# A nanobody against a phage integrase domain

The target is a phage integrase N-terminal SAM-like domain-containing protein from Bacillaceae.

Target sequence: MKRTRFLTKDEQQKLNSVDKKVHYVTDWTSAMEMFLKDCEIRGLRESTSFYYVKETRMIFRYWEEQELDISPDQLTSVHITDLILYMKNKKELSPSSINIRLRAFKTVLKWLYDNKKVPINAGDGVKRRNCSMRMR

Starting nanobody, numbered sequentially along the chain: QVQLVETGGGLVQPGGSLKLSCAASGSLFGLYDNGWYRQAPGKQRELVATMGFDGSTKSEDSVKGRFTISRDNAKNTVYLQMNSLKPEDTAVYYCNASLLPFFDLDYWGQGTQVTVSS

A model of the two together, with the target as the first chain:
């Protein structure tokens, strides 16, 4: 792409991101409905879909308690790290409970990213065992 | 997407009973929370009863013991059994469905009129 003479490098990089012509999902209900429809098409058990809904509802409850409004297209790894700390410190969940909930949510996030519904996989690179740091 | 259609409203005498139905289109309806709401003329819409996707139910104090919410997942239908009806129960009754409460756009039916008069 030819650089315009009136844009900084940072402005050019942001414009290039917009020019990728990807229509990201901006609300969690639509995002989850797309994911769950794919689960149904793949023939996953209804108990599996129930599990994803149950676990993701808990995460949204945590964000509601914190008065956070984080859309799927704006979600980053920092939000996931903050979520882990909230579950550990404010909800006092065990490491295994945190890992189960995080695993469920990471599966949803990866699917959304792989199917071009969100610009980044916010769960990528966030370690499953971060909760073991509770001994600090 | 979920589309909801309420039926079963009508005119009934005080002390009578009605059973409202809310038929849902679309798949995965059993994963949603459901609620019945009502709106009397000139008043705000108010919650009447809820059913969680886990099957748990709650009725509001104004209808407790008289109204019962139930669901038939095989028919994708939620019901409101209304007994011992009073004139103050006169309203348009709406069902809703919500996959993710707190942050959601809920799905709503168009409503069914219930009129309780002597």

All structures and changes in binding described here are predictions, not measurements.

## CDR1 and CDR3 on the target helices

Round 1 puts tyrosine in place of both Leu31, which lies against target Leu36, Ser49, Phe50 and Val53, and Asp104, which hydrogen-bonds to target Thr29. Within the binder, these substitutions increase predicted affinity, and the variant becomes the parent. Tyr31 keeps those contacts and adds a backbone hydrogen bond with target Arg57. Tyr104 meets target Trp28 and Phe60, aromatics that probably suit a ring better than a carboxylate.

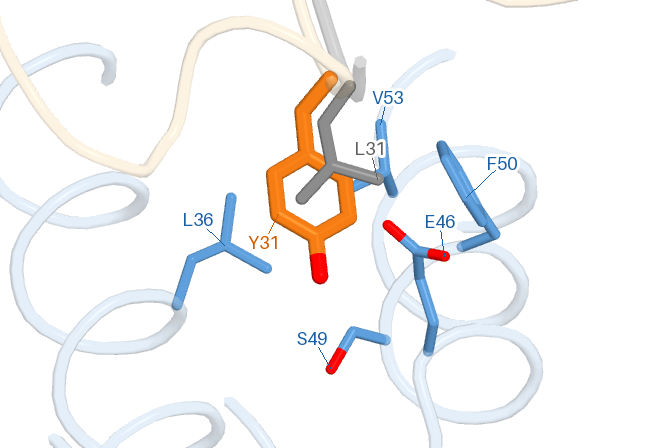
Tyrosine in place of Leu31 near target Leu36, Phe50 and Val53, with the old side chain gray, the new orange and the target blue. The close-ups each come from a single predicted structure, whose polar contacts are dashed; the text goes by what most predictions agree on, which may be fewer bonds.

Round 2 puts tryptophan in place of Gly30, which grazes target Phe50, and tyrosine in place of Leu99 and Leu105. Leu99 rests on target Met32 and Leu36, while Leu105 makes a backbone hydrogen bond with target Thr29. Predicted affinity goes down sharply. No reliable complex emerges, perhaps because three larger side chains crowd the interface.

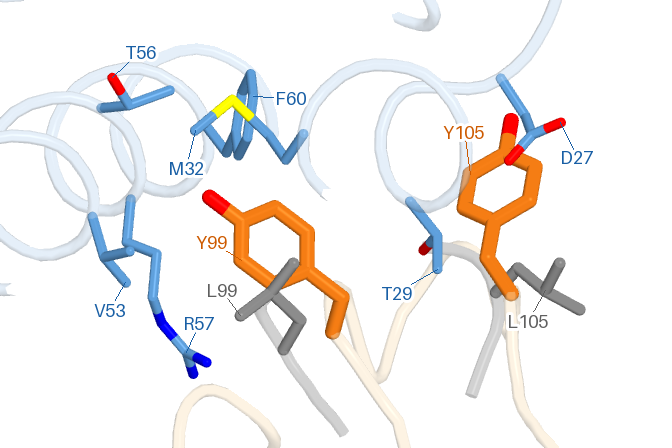
Tyrosines in place of Leu99 and Leu105, near target Thr29, Met32 and Arg57.

Round 3 has phenylalanine in place of Tyr31, tyrosine in place of Phe53 and valine in place of Leu99. All three old residues touch the target's hydrophobic surface, with Phe53 of CDR2 covering target Phe50, Val53, Lys54 and Arg57. The predicted consequence is a large loss. The pose is uncertain, so contacts cannot explain why such conservative changes cost so much.

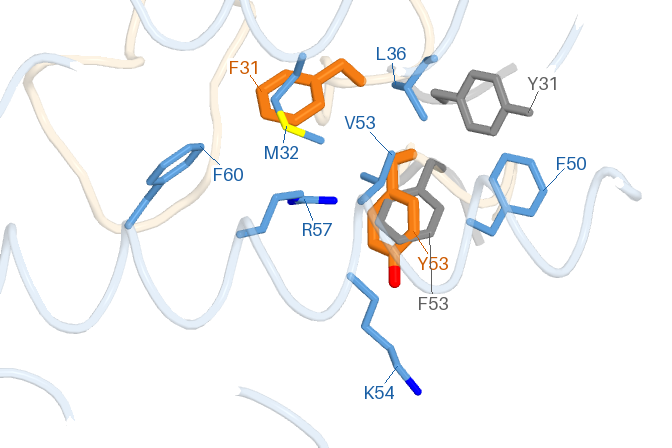
Phenylalanine in place of Tyr31 and tyrosine in place of Phe53, near target Phe50, Val53 and Arg57.

Round 4 puts arginine in place of Tyr32 and Tyr104, and isoleucine in place of Phe102. Tyr32 hydrogen-bonds to target Glu33, Tyr104 covers the aromatic pair, and Phe102 has a backbone hydrogen bond with target Glu64. The substitutions decrease predicted affinity. Arg32 forms a salt bridge with target Glu33 and Ile102 contacts target Phe60, Arg61 and Glu64, but Arg104 finds no stable partner. The lost aromatic packing may outweigh these additions.

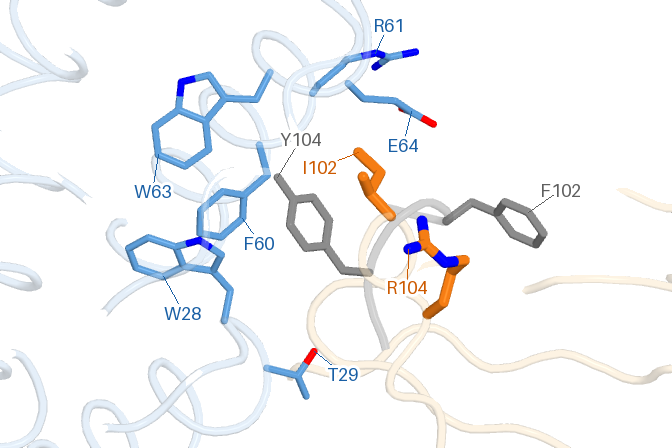
Isoleucine in place of Phe102 and arginine in place of Tyr104, near target Trp28, Phe60 and Glu64.

## Around target Arg57 and Met32

Round 5 has serine in place of Phe53, phenylalanine in place of Ser98 and arginine in place of Phe103. Phe53 and Ser98 both contact target Arg57, the latter by a backbone hydrogen bond, and Phe103 lies on target Glu64, Leu68 and Asp69. Predicted affinity falls steeply. No dependable pose remains to show which substitution matters.

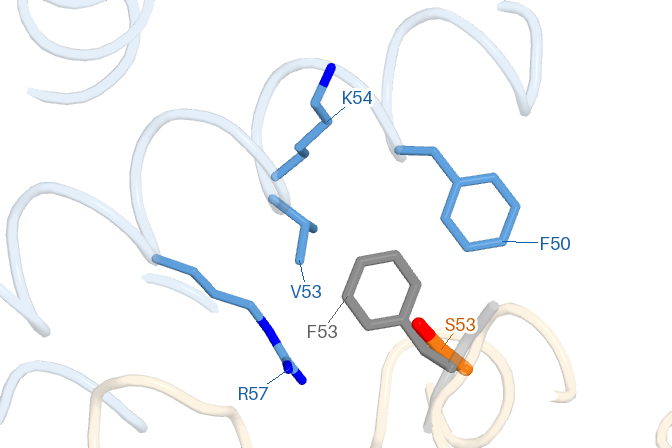
Serine in place of Phe53, overlaid on the parent's pose near target Phe50, Val53 and Arg57.

Round 6 puts tyrosine in place of Gly30, at the edge of target Phe50, and arginine in place of Leu99, on target Met32 and Leu36. Complex formation suffers a large predicted loss. The binder's placement is unresolved, though a charge would plausibly fit poorly in leucine's nonpolar site.

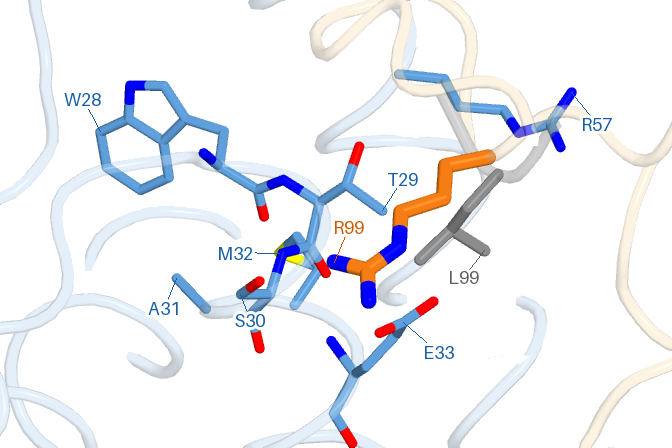
Arginine in place of Leu99, overlaid on the parent's pose near target Met32, Glu33 and Arg57.

Round 7 has aspartate in place of Ser98, beside target Arg57, and phenylalanine in place of Leu100, which contacts target Trp28, Thr29, Met32 and Phe60. The pair greatly decreases predicted affinity. Phe100 extends to target Thr56 and Arg57, but Asp98 loses the hydrogen bond and forms no salt bridge. A wider footprint need not mean a better fit.

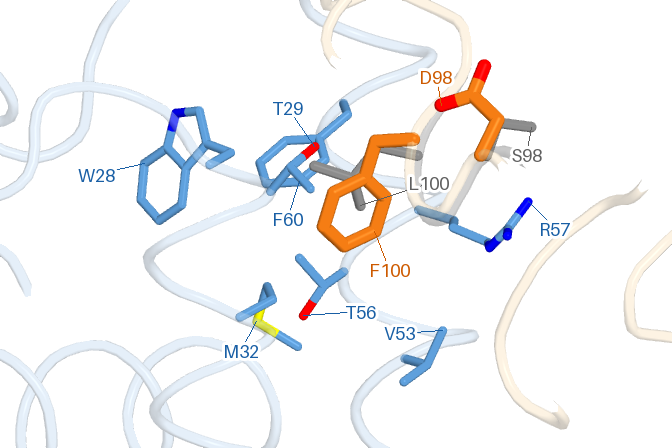
Aspartate in place of Ser98 and phenylalanine in place of Leu100, near target Trp28, Arg57 and Phe60.

## CDR3 between target Thr29 and Glu64

Round 8 puts glycine in place of Ser98, serine in place of Phe102 and aspartate in place of Tyr107. The first two residues make backbone hydrogen bonds with target Arg57 and Glu64, while Tyr107 lies on target Thr29 and hydrogen-bonds to Glu33. Predicted affinity goes far down. All three positions largely disengage, and target Glu33 may repel the new aspartate.

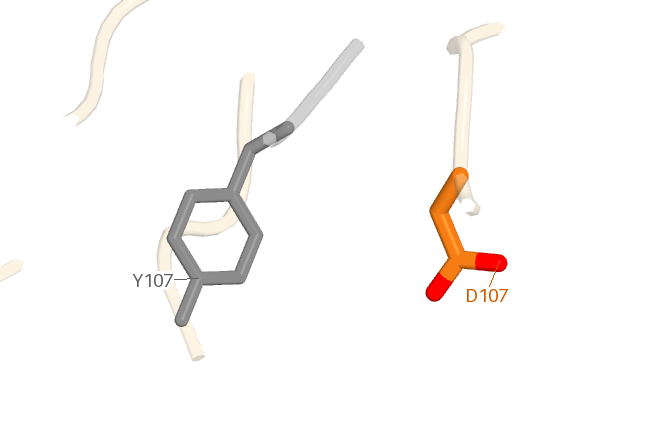
Aspartate in place of Tyr107, with the parent overlaid on the new pose and no target residue near enough to draw.

Round 9 has methionine in place of Leu99, asparagine in place of Tyr104 and valine in place of Tyr107. The old residues cover target Met32, Trp28 and Glu33, respectively. The predicted result is a heavy loss. The binder shifts, Met99 moves to target Phe50 and Val53, and the other two positions lose steady contact, suggesting that the original side chains anchor the loop.

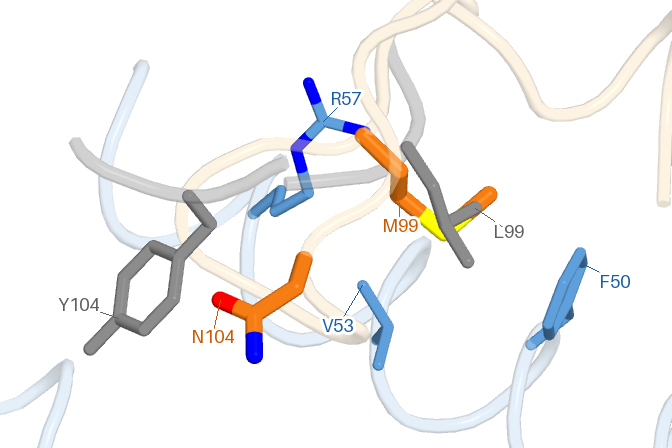
Methionine in place of Leu99 and asparagine in place of Tyr104, with the parent overlaid on the new pose, and target Phe50, Val53 and Arg57.

Round 10 puts glutamine in place of Leu99 and asparagine in place of Phe103 and Tyr107, which touch target Met32, Leu68 and Thr29, respectively. The change strongly decreases predicted affinity. No convincing pose is found, perhaps because amides cannot supply the nonpolar surface removed.

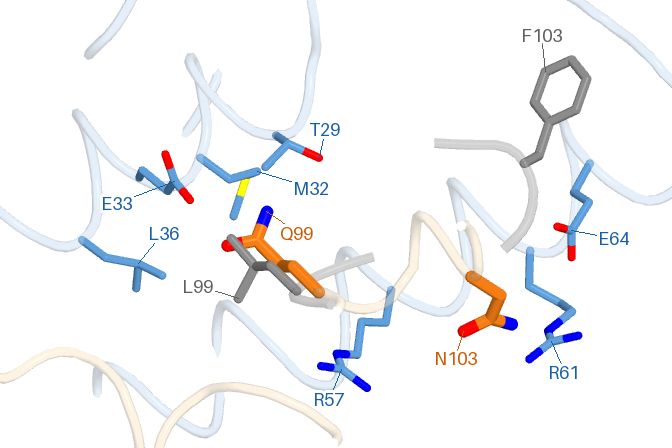
Glutamine in place of Leu99 and asparagine in place of Phe103, overlaid on the parent's pose near target Met32, Leu36 and Glu64.

## The rim and CDR2

Round 11 has leucine in place of Gly30 and Phe102, and arginine in place of Leu105. Gly30 only brushes target Phe50, and the other two make backbone hydrogen bonds with target Glu64 and Thr29. Predicted affinity goes up, and this variant becomes the parent. Both bonds persist, Leu30 settles on target Glu46 and Phe50, and Arg105 adds a salt bridge to target Asp27 and a hydrogen bond to Ser30. Extending the interface while sparing its center probably helps.

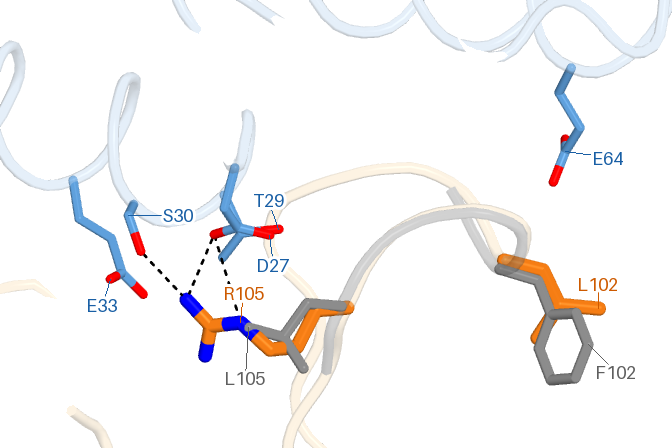
Arginine in place of Leu105 and leucine in place of Phe102, near target Asp27, Ser30 and Glu64.

Round 12 puts valine in place of Asn34, serine in place of Phe53 and alanine in place of Ser98. Asn34 has no regular target contact, while the other two touch target Arg57. The predicted consequence is a gain, and the variant is the new parent. Ser53 trades packing for a hydrogen bond to target Arg57, Ala98 keeps the backbone bond, and Val34 stays off the interface. Ser53 also appeared in round 5, so that loss probably owed more to Phe98 or Arg103.

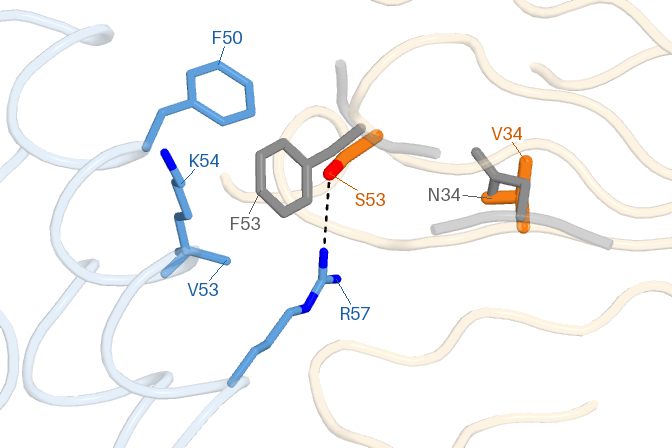
Serine in place of Phe53 and valine in place of Asn34, with target Phe50, Val53 and Arg57.

Round 13 has arginine in place of Leu28, phenylalanine in place of Leu30 and tyrosine in place of Phe103. These residues rest on target Glu33 and Leu36, on Glu46 and Phe50, and on Glu64 and the Glu67–Asp69 loop, respectively. The substitutions sharply decrease predicted affinity. Phe30 keeps its partners, but Tyr103 leaves the target loop, Arg28 turns to target Glu46, and binder Ser27 loses its hydrogen bonds. The new salt bridge may pull CDR1 out of position.

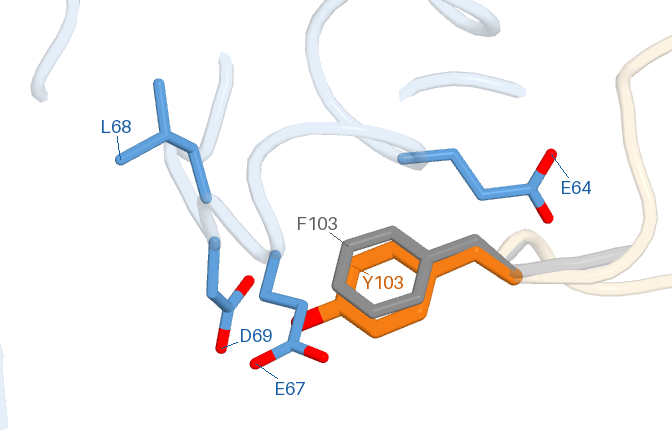
Tyrosine in place of Phe103, near target Glu64, Glu67, Leu68 and Asp69.

Round 14 puts leucine in place of Ser27, phenylalanine in place of Leu30 and glycine in place of Arg105. Ser27 hydrogen-bonds to target Lys37 and Glu40, Leu30 lies on target Phe50, and Arg105 pairs with target Asp27. Predicted affinity goes down. Phe30 retains its contacts, but Leu27 and Gly105 hardly reach the target, so the missing polar bonds are the likely cost.

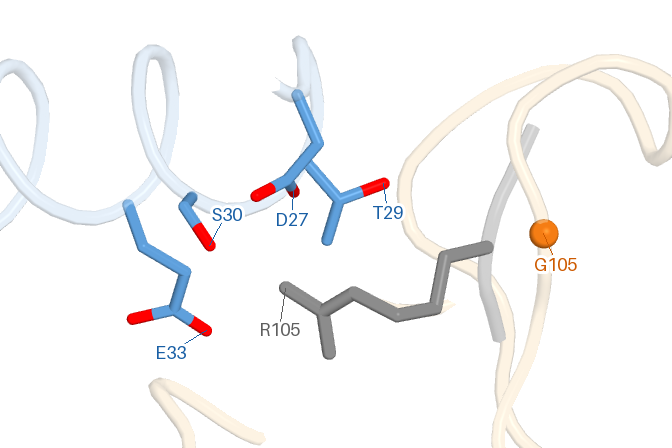
Glycine in place of Arg105, near target Asp27, Thr29 and Ser30.

## The central patch

Round 15 has tyrosine in place of Asp33, which forms a salt bridge with target Arg57, and asparagine in place of Tyr104, on target Trp28 and Phe60. The predicted effect on complex formation is a large loss. Tyr33 merely leans on target Arg57, and Asn104 only skims target Thr29. Losing either the charge pair or the aromatic packing could be responsible.

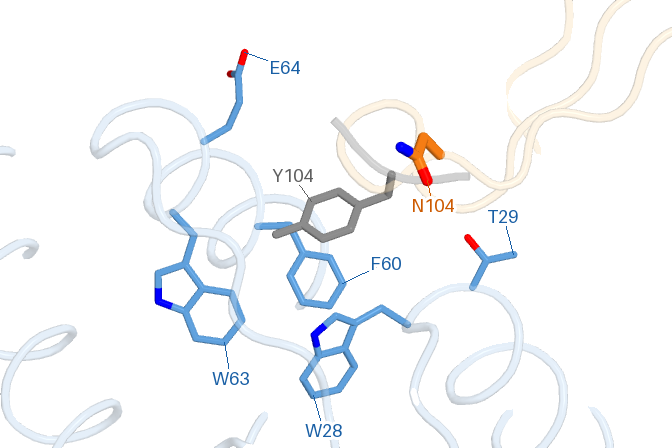
Asparagine in place of Tyr104, near target Trp28, Thr29 and Phe60.

Round 16 puts histidine in place of Leu30, tyrosine in place of Leu99 and lysine in place of Tyr104, which contact target Phe50, Met32 and Trp28, respectively. The change greatly decreases predicted affinity. His30 and Tyr99 gain hydrogen bonds to target Glu46 and Thr56, but Tyr99 leaves target Leu36 and Lys104 makes no lasting contact. The polar bonds apparently cannot repay the lost packing.

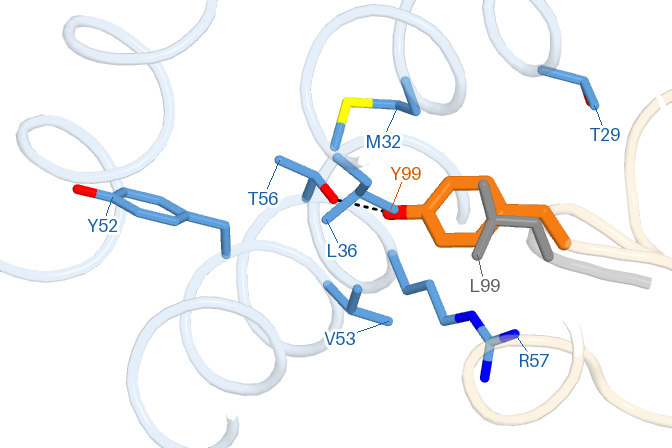
Tyrosine in place of Leu99, near target Met32, Leu36 and Thr56.

Round 17 has phenylalanine in place of Tyr31, isoleucine in place of Leu99 and glutamate in place of Leu100. The first two residues touch target Val53, and Leu100 lies against target Trp28, Met32 and Phe60. Predicted affinity drops steeply. Phe31 keeps its contacts, but Ile99 slips off target Leu36 and Val53, and Glu100 almost disengages, probably because a carboxylate suits this nonpolar patch poorly.

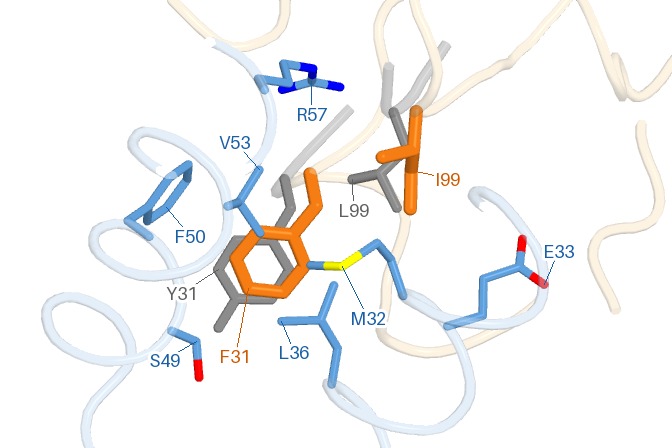
Phenylalanine in place of Tyr31 and isoleucine in place of Leu99, near target Met32, Leu36 and Val53.

## What the target favors

The best design comes from round 12 and also carries the substitutions of rounds 1 and 11. Its modelled interface is confident, and its predicted binding is far better than the starting nanobody's.

Final sequence: QVQLVETGGGLVQPGGSLKLSCAASGSLFLYYDVGWYRQAPGKQRELVATMGSDGSTKSEDSVKGRFTISRDNAKNTVYLQMNSLKPEDTAVYYCNAALLPLFYRDYWGQGTQVTVSS

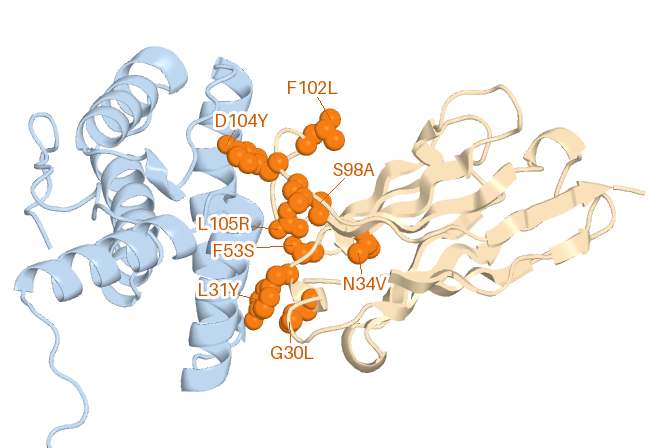
The final complex, with the target pale blue, the binder pale orange and side chains that differ from the start as orange spheres.

Because substitutions came in groups, individual contributions remain inferences. The predictions favor a nonpolar center, with binder Leu99 and Leu100 over target Met32, Leu36 and Phe60, Tyr104 on target Trp28, and Leu30 and Tyr31 on target Phe50. Phe103 covers the target loop at Leu68.

Around this center, they favor matched polar partners: binder Asp33 and Ser53 for target Arg57, Arg105 for target Asp27, Ser27 for target Lys37 and Glu40, and Tyr32 and Tyr107 for target Glu33. Alanine or serine at binder position 98 preserves the backbone bond with target Arg57.

They disfavor charged or small polar residues at binder positions 100 and 104, aromatic rings at 30, and replacement of Leu99, Phe103 or Tyr107. Every variant that alters Leu99, even conservatively, is predicted to bind far more weakly than its parent.